The starting design was a 93-residue helical minibinder, modelled with its first and third helices lying against an SRPBCC family protein from Moritella. All structures and binding effects described here were predicted by computation, and none was measured.

Target sequence: MAFDVKIQLNKKFTVPADIDTVYKLLADVPASTSHFPDLEHLIEEAANTYRWEMKKIGLGPIQLQTIYACKYTCDAVSKTIVWEPRETANNSAQVSGKWLITETSTGCDINLLTDAVITIPLPSLAGIGLKPVVKVEFETLTNTYIKNLAKTLSKVAATA

Starting binder sequence: MAEDDARARALVADLHGIVAQGIDDTKRTMRRYGRSRQLEDILARLREAGRGFAARLRDPEPIDVRGFIALALYAVATIYEHHELDQRLHHNH

Co-folded model of the target and the binder:
């Protein structure tokens, strides 16, 4: 028994770092994803394919852990990073997305596009109360992720 | 951000209301089919969750999203447990 939560996010932010600096960080999957809050383990399962094991969330007998894998494709010419879901053991989400980087006169504009389907192992009746909560959690984690990345990129720009 | 906290507070208020309804529904099951240790345990857990949500709404500090999610999972799972028990009691009655 399970229900799905479908999440689509389009986040935009600016950094003072140049495009090569931004691309270098975002294309380095372990380095960039280390900024994601509550990522417990990132495991390379194949070339450019990473399993995400998120911190367990729960209280009493109810425990949830989001686990998924993505294959990353990086294009240094277009300065894009794209990820697509791959199968992994105990998979509980399908996550895809991309980074789009546009150079500006003062740094870069960065766009994060995320498309996720998160599977919750509870009956669909539970989904009425839980779907909005899961969406807020995912968006909150994503906002913290981009805030942490922007902080790092601002530090790098200041020391260059 | 203030916007993220406002959204979290609205969801906590909604869950508080859902739990209040779950408490009333559990009491109705007790009135219809009698009390039991299982129903008393469900009611106690829902009251605990309700108190947790109410406390977060009173707290002027921003909602701890991680703690809020854990309490929401606990509350919703308990409401589902009540639903399953009520259906079994109805079928056996």
């Amino acid at each position: 028994m399970a229900f799905d939560v479908k999440i689509q996010l389009n986040k935009k932010f600016t950094v003072p770092a140049d495009i090569d600096t931004v691309y270098k960080l975002l294309a380095d999957v372990p380095a960039s994803t280390s900024h994601f809050p509550d990522l417990e383990h990132l495991i390379e399962e194949a070339a450019n394919t990473y399993r995400w094991e998120m911190k367990k969330i729960g209280l009493g007998p109810i425990q949830l852990q989001t686990i998924y894998a993505c294959k990353y494709t990086c294009d240094a010419v277009s300065k894009t990073i794209v990820w697509e879901p791959r199968e992994t053991a105990n998979n509980s989400a399908q996550v895809s997305g991309k980074w789009l980087i546009t150079e500006t006169s003062t740094g870069c504009d960065i766009n994060l596009l995320t498309d996720a389907v998160i599977t919750i192992p509870l009956p669909s009746l539970a989904g009425i109360g839980l779907k909005p909560v899961v969406k807020v959690e995912f968006e909150t984690l994503t906002n913290t992720y981009i805030k942490n990345l922007a902080k790092t990129l601002s530090k790098v720009a200041a020391t260059a | 951000m203030a916007e993220d906290d406002a959204r979290a507070r609205a969801l906590v208020a909604d869950l508080h209301g859902i739990v209040a309804q779950g408490i009333d529904d559990t009491k109705r099951t007790m009135r219809r089919y009698g009390r039991s240790r299982q129903l008393e345990d469900i009611l106690a857990r829902l009251r605990e969750a309700g108190r947790g949500f109410a406390a977060r709404l009173r707290d002027p500090e921003p909602i701890d999203v991680r703690g809020f999610i854990a309490l929401a999972l606990y509350a919703v799972a308990t409401i589902y447990e009540h639903h399953e028990l009520d259906q079994r009691l109805h079928h056996n009655h």

Binder helix 3 supplied most of the interface, laying Ile69, Leu73 and Val76 across a hydrophobic surface formed by the target's strands (Ile57, Leu64) and helical residues (Ala126, Leu130, Val133). From helix 1, Leu11 rested on target Pro132 and Val136. Salt bridges from binder Arg7 and Arg66 flanked this patch. Each mutant was compared with the current lead, the best design so far, which at first was the starting design.

The first mutant changed binder Arg7 to Glu, and the modelled interface deteriorated. Arg7 had formed a salt bridge from helix 1 to target Glu139. The mutant could not be placed reliably on the target, but the likely cause was that an attraction between opposite charges had given way to repulsion between acids.

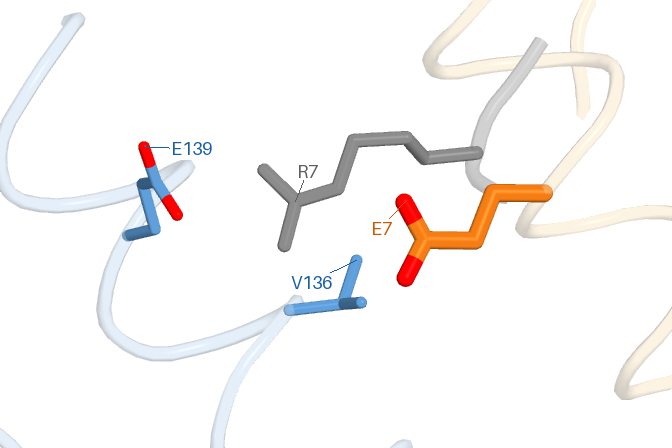
Binder Arg7 to Glu, with the old side chain in gray, the new one in orange, and target Val136 and Glu139 in blue. In every panel, a dashed line is a polar contact in that particular model; only those that persist from model to model count as bonds in the text.

With Arg66 to Ile, on binder helix 3, the modelled interface also deteriorated. Arginine had lain against target Asp38 and paired with its charge, which a short hydrocarbon side chain cannot do. That loss may have mattered, although the prediction was too uncertain to show where isoleucine sat.

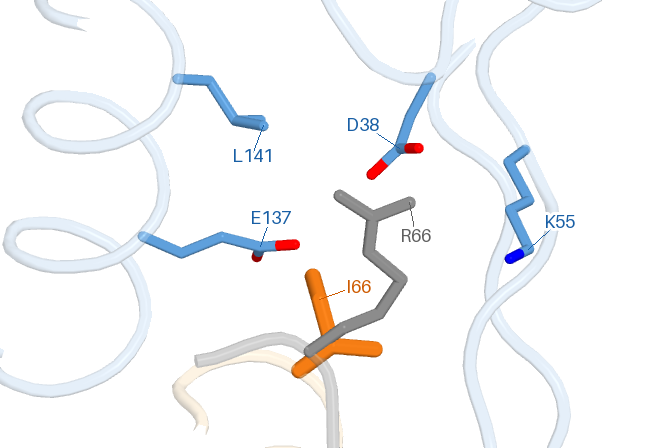
Binder Arg66 to Ile, with target Asp38, Lys55, Glu137 and Leu141.

Changing Ala72 to Met in the same helix made the modelled interface deteriorate. The alanine's methyl group had rested directly on target Val133. No dependable arrangement emerged with methionine, perhaps because the gap was too narrow for a long side chain.

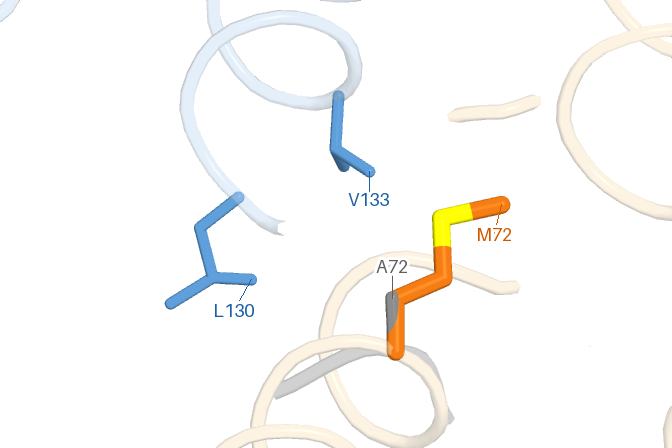
Binder Ala72 to Met beside target Leu130 and Val133.

The edit of binder Arg66 to His left the modelled interface essentially unchanged, and it was not kept. Histidine gave up the salt bridge and only grazed target Asp38 and Glu137. The bridge therefore seemed dispensable if the replacement was a compact polar group compatible with acidic neighbours.

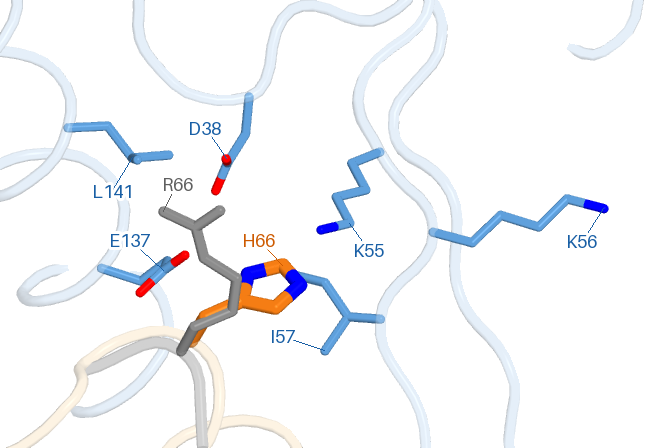
Binder Arg66 to His among target Asp38, Lys55, Lys56, Ile57, Glu137 and Leu141.

Further along helix 3, Ala77 to Phe made no appreciable difference to the modelled interface, so alanine stayed. Both side chains touched target Ile62. The ring was accommodated but found no new partner, which may be why its extra surface brought no benefit.

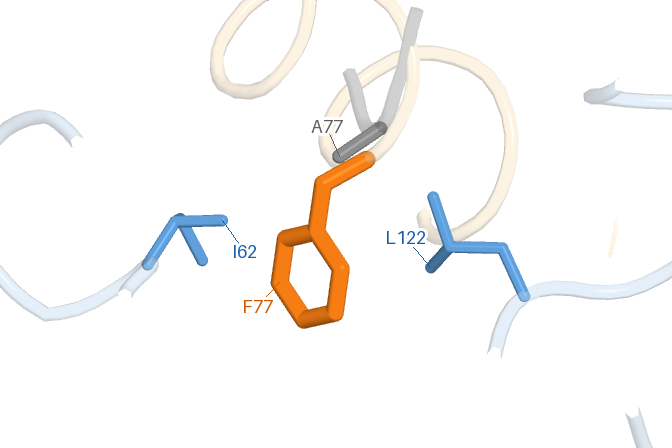
Binder Ala77 to Phe near target Ile62 and Leu122.

The modelled interface deteriorated when the next mutant took binder Arg66 to Tyr. The charge that had paired with target Asp38 was gone, and the binder's position became uncertain. Since histidine had been tolerated without that bridge, tyrosine's larger, more hydrophobic ring probably suited this acidic spot less well.

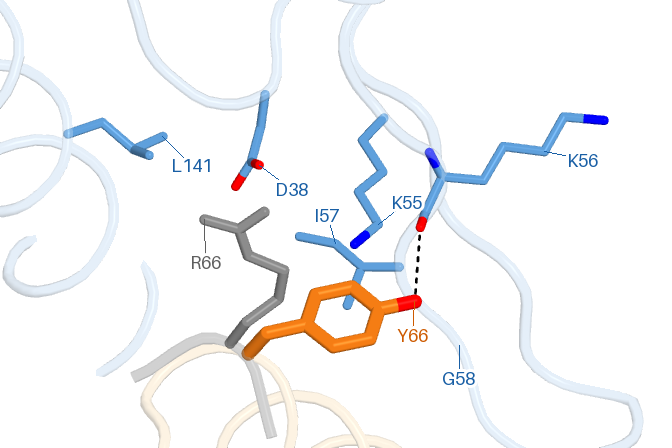
Binder Arg66 to Tyr, with target Asp38, Lys55, Lys56, Ile57, Gly58 and Leu141.

Near the start of binder helix 1, Asp4 to Tyr caused the modelled interface to deteriorate. Aspartate had made a hydrogen bond to target Asn143, while no trustworthy contacts could be assigned to tyrosine. The bulky ring may have removed that bond without fitting well enough to compensate.

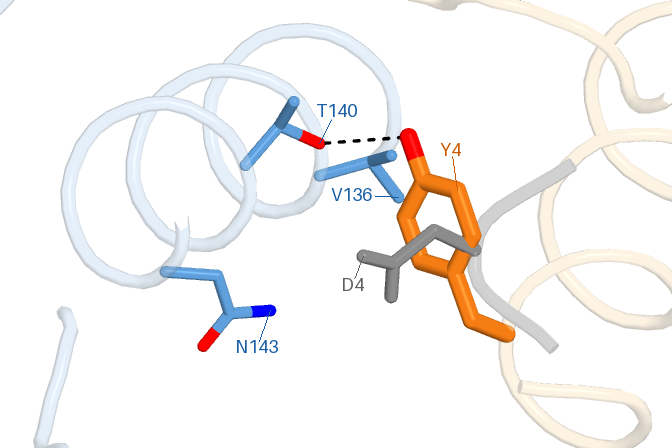
Binder Asp4 to Tyr beside target Val136, Thr140 and Asn143.

Back on helix 3, Ala70 to Leu gave a modelled interface that deteriorated. Alanine had sat against target Gly58, where the lack of a side chain lets a partner come close to the strand's backbone. Leucine plausibly obstructed that approach, though no convincing complex was available to confirm it.

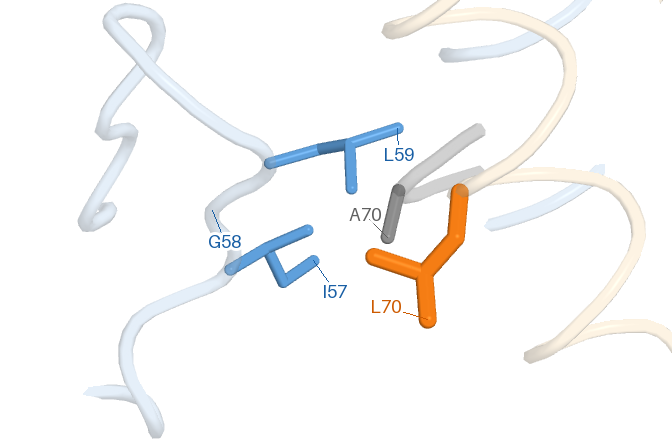
Binder Ala70 to Leu, with target Ile57, Gly58 and Leu59.

The next edit was binder Tyr80 to Val, and the modelled interface improved greatly. Tyrosine had touched target Met1 and Pro123; valine kept Pro123 and met Ala126 instead of Met1. A compact hydrophobic side chain may have let this end of helix 3 settle more snugly. Although binder Leu15 lost its contact with target Val133, this mutant became the current lead.

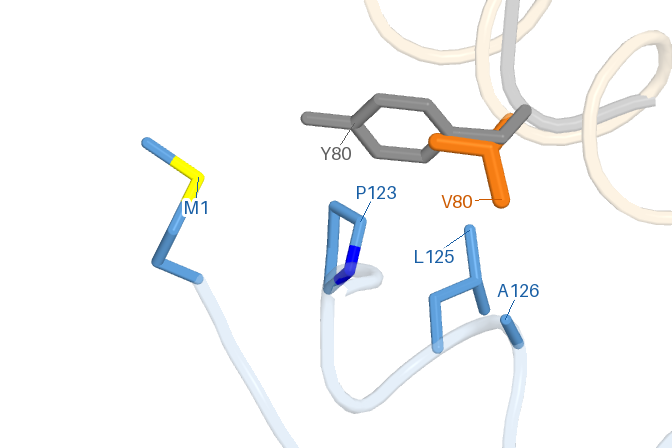
Binder Tyr80 to Val among target Met1, Pro123, Leu125 and Ala126.

On that background, binder Asp4 to Leu improved the modelled interface. The hydrogen bond to target Asn143 was exchanged for packing against Glu139, while binder Val80 slipped away from target Ala126. Leucine can lie along the carbon portion of a glutamate, and removing a negative charge near Glu139 may also have helped. Tyrosine had removed that charge too, albeit in an earlier design, so shape probably mattered. Leu4 joined Val80 in the current lead.

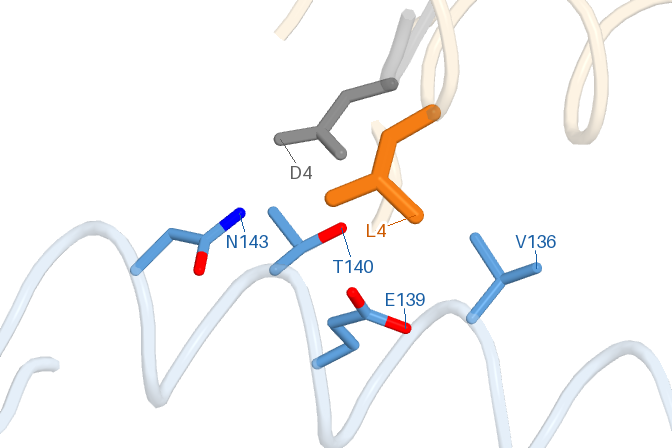
Binder Asp4 to Leu, with target Val136, Glu139, Thr140 and Asn143.

After binder Ala77 to Leu, the modelled interface deteriorated. Leucine retained target Ile62 and added Leu122, and binder Val80 reached target Leu125, but binder Leu71 parted from target Leu59. Size alone was an unlikely explanation, because phenylalanine had been tolerated here earlier. The branched side chain may have nudged helix 3, gaining contact in one place at the expense of another.

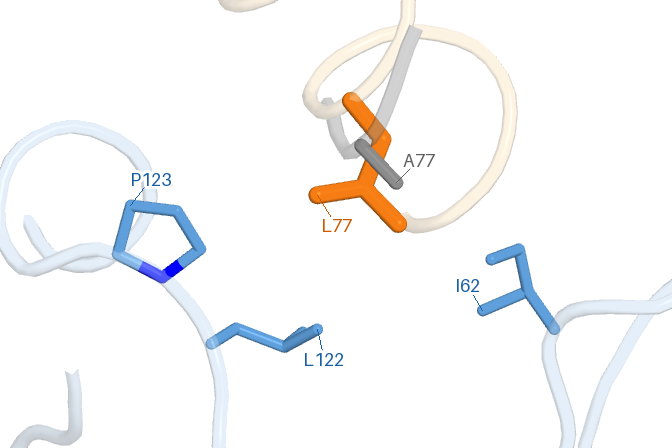
Binder Ala77 to Leu near target Ile62, Leu122 and Pro123.

At the neighbouring binder position, Val76 to Met improved the modelled interface markedly. Methionine preserved valine's contacts with target Ala126 and Leu130 and extended to Gly129. Binder Leu15 now met that glycine too, and binder Val80 gained target Leu125 and Ala126. The long, flexible side chain apparently filled the hollow that a glycine leaves on a helix surface. Met76 was carried forward with Leu4 and Val80.

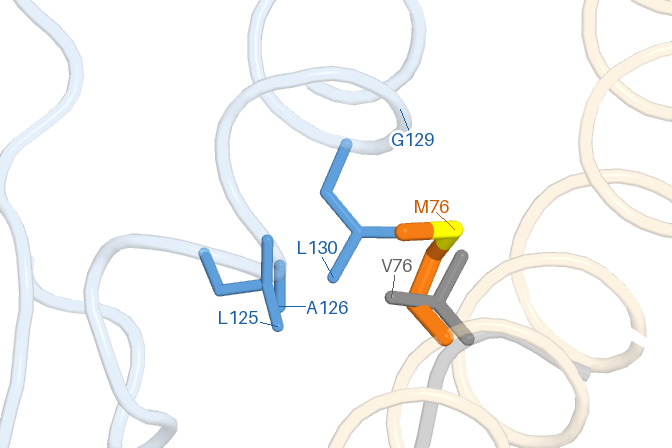
Binder Val76 to Met, with target Leu125, Ala126, Gly129 and Leu130.

On binder helix 1, Leu11 to Met led the modelled interface to deteriorate. Both residues lay against target Pro132, Val133 and Val136, so the contacts did not explain the difference. In general, methionine gives up more freedom of movement on burial, a cost that may go unrepaid when it reaches nothing new.

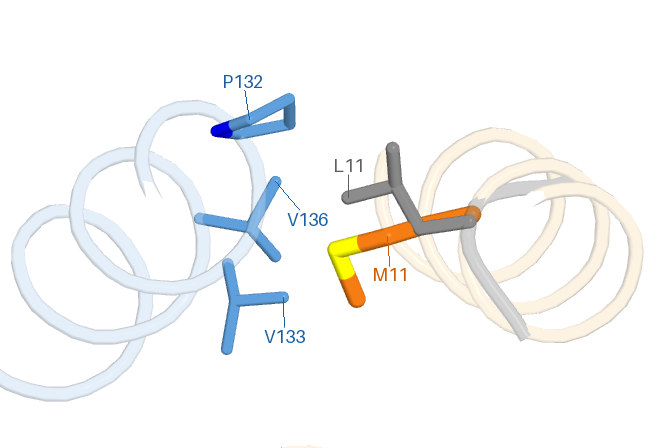
Binder Leu11 to Met beside target Pro132, Val133 and Val136.

Another mutant took the same Leu11 to Pro, and the modelled interface deteriorated severely. Leucine's cover over target Pro132, Val133 and Val136 was removed, and no credible bound arrangement was found. Proline lacks the amide hydrogen used in helical hydrogen bonds, so it probably distorted helix 1 as well.

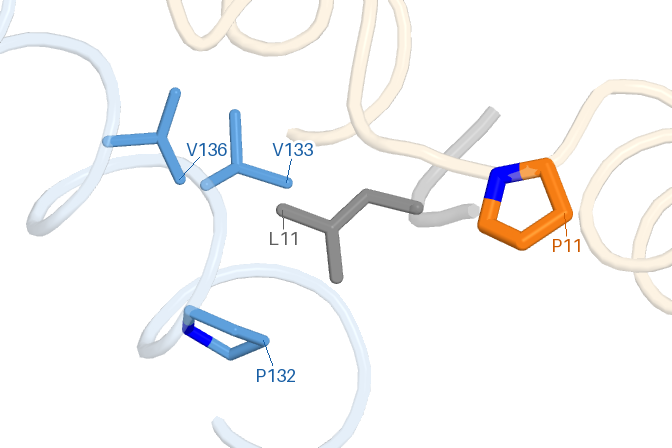
Binder Leu11 to Pro, superimposed on the earlier design's pose, with target Pro132, Val133 and Val136.

The modelled interface deteriorated with binder Met76 to Ile. Like the original valine, isoleucine touched target Ala126 and Leu130 but fell short of Gly129. Binder Leu15 also lost that glycine and Val80 lost target Leu125, although binder Val65 gained target Thr140. This reversal suggested that position 76 needed methionine's reach as well as its hydrophobicity.

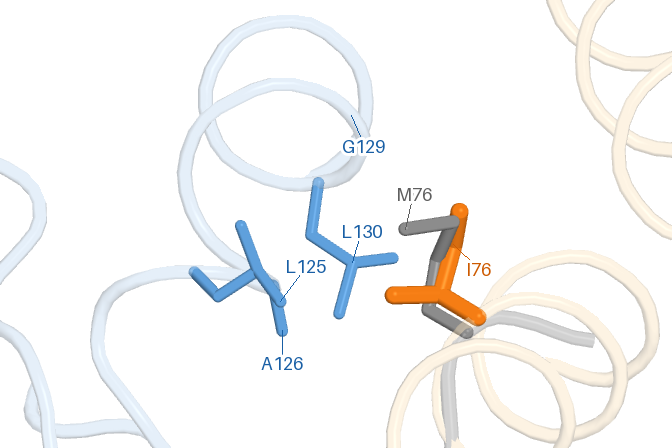
Binder Met76 to Ile among target Leu125, Ala126, Gly129 and Leu130.

Editing binder Ala72 to Ile made the modelled interface deteriorate sharply. Isoleucine still touched target Val133, but binder Phe68 no longer did, and binder Arg66 shifted its packing from target Ile57 to Glu137 and Leu141. Taken with the methionine mutant at position 72, this implied that extra bulk acted as a wedge between helix 3 and the target.

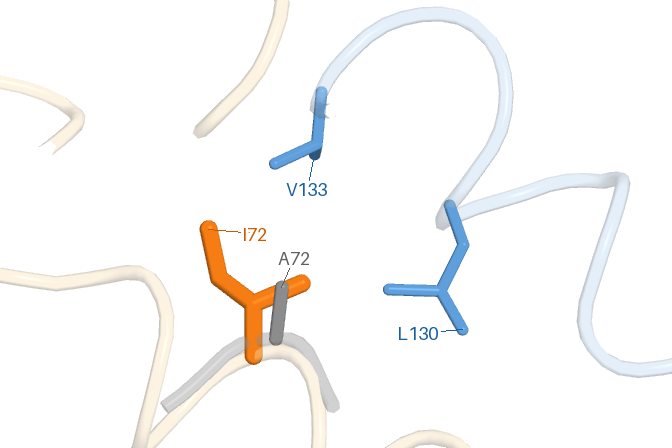
Binder Ala72 to Ile, with target Leu130 and Val133.

With Ile69 to Phe on binder helix 3, the modelled interface improved. In the current lead, isoleucine had contacted target Ile57, Val133, Val134 and Glu137. Phenylalanine kept these and added Leu64 and Leu130, while binder Leu4 gained target Val136. The ring seemed to span the hydrophobic groove between the target's strands and helix more fully, and the edit was kept.

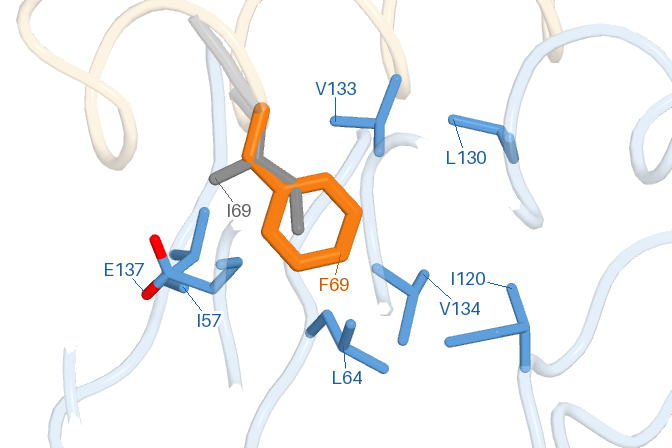
Binder Ile69 to Phe among target Ile57, Leu64, Ile120, Leu130, Val133, Val134 and Glu137.

The best design overall combined Asp4 to Leu, Ile69 to Phe, Val76 to Met and Tyr80 to Val. Its modelled interface was greatly improved over the start and was predicted with confidence.

Final binder sequence: MAELDARARALVADLHGIVAQGIDDTKRTMRRYGRSRQLEDILARLREAGRGFAARLRDPEPIDVRGFFALALYAMATIVEHHELDQRLHHNH

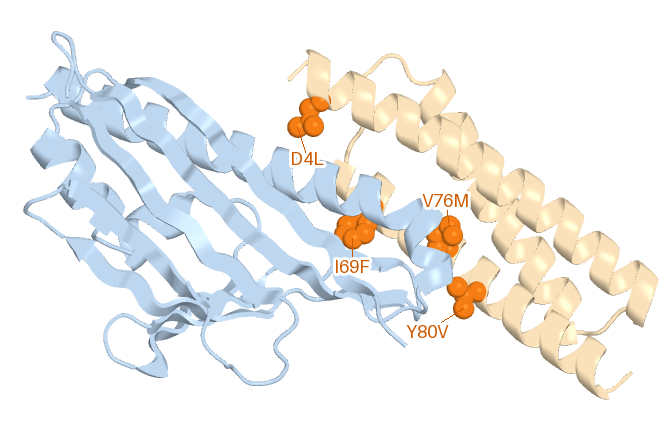
The whole final complex, with the target in pale blue, the binder in pale orange and the side chains that differ from the start as orange spheres.

Against this target, the predictions favored a hydrophobic face on binder helix 3 with each side chain sized to its site. The largest gains came from a compact valine at position 80, beside target Pro123, Leu125 and Ala126, and a long, unbranched methionine at 76, reaching target Gly129. An aromatic ring at 69 suited the groove between strands and helix. On binder helix 1, leucine was preferred at both 4 and 11, along the target surface from Pro132 to Thr140. At the acidic border, the predictions favored keeping binder Arg7 opposite target Glu139 and binder Arg66 by target Asp38 and Glu137, with histidine a tolerated substitute at 66.

They disfavored enlarging binder Ala70 and Ala72, which sat against target Gly58 and Val133, and offered no reward for enlarging binder Ala77. Other binder choices to avoid were tyrosine at 4, an acid at 7, isoleucine or tyrosine at 66, a shorter branched residue at 76, and methionine or especially proline at 11.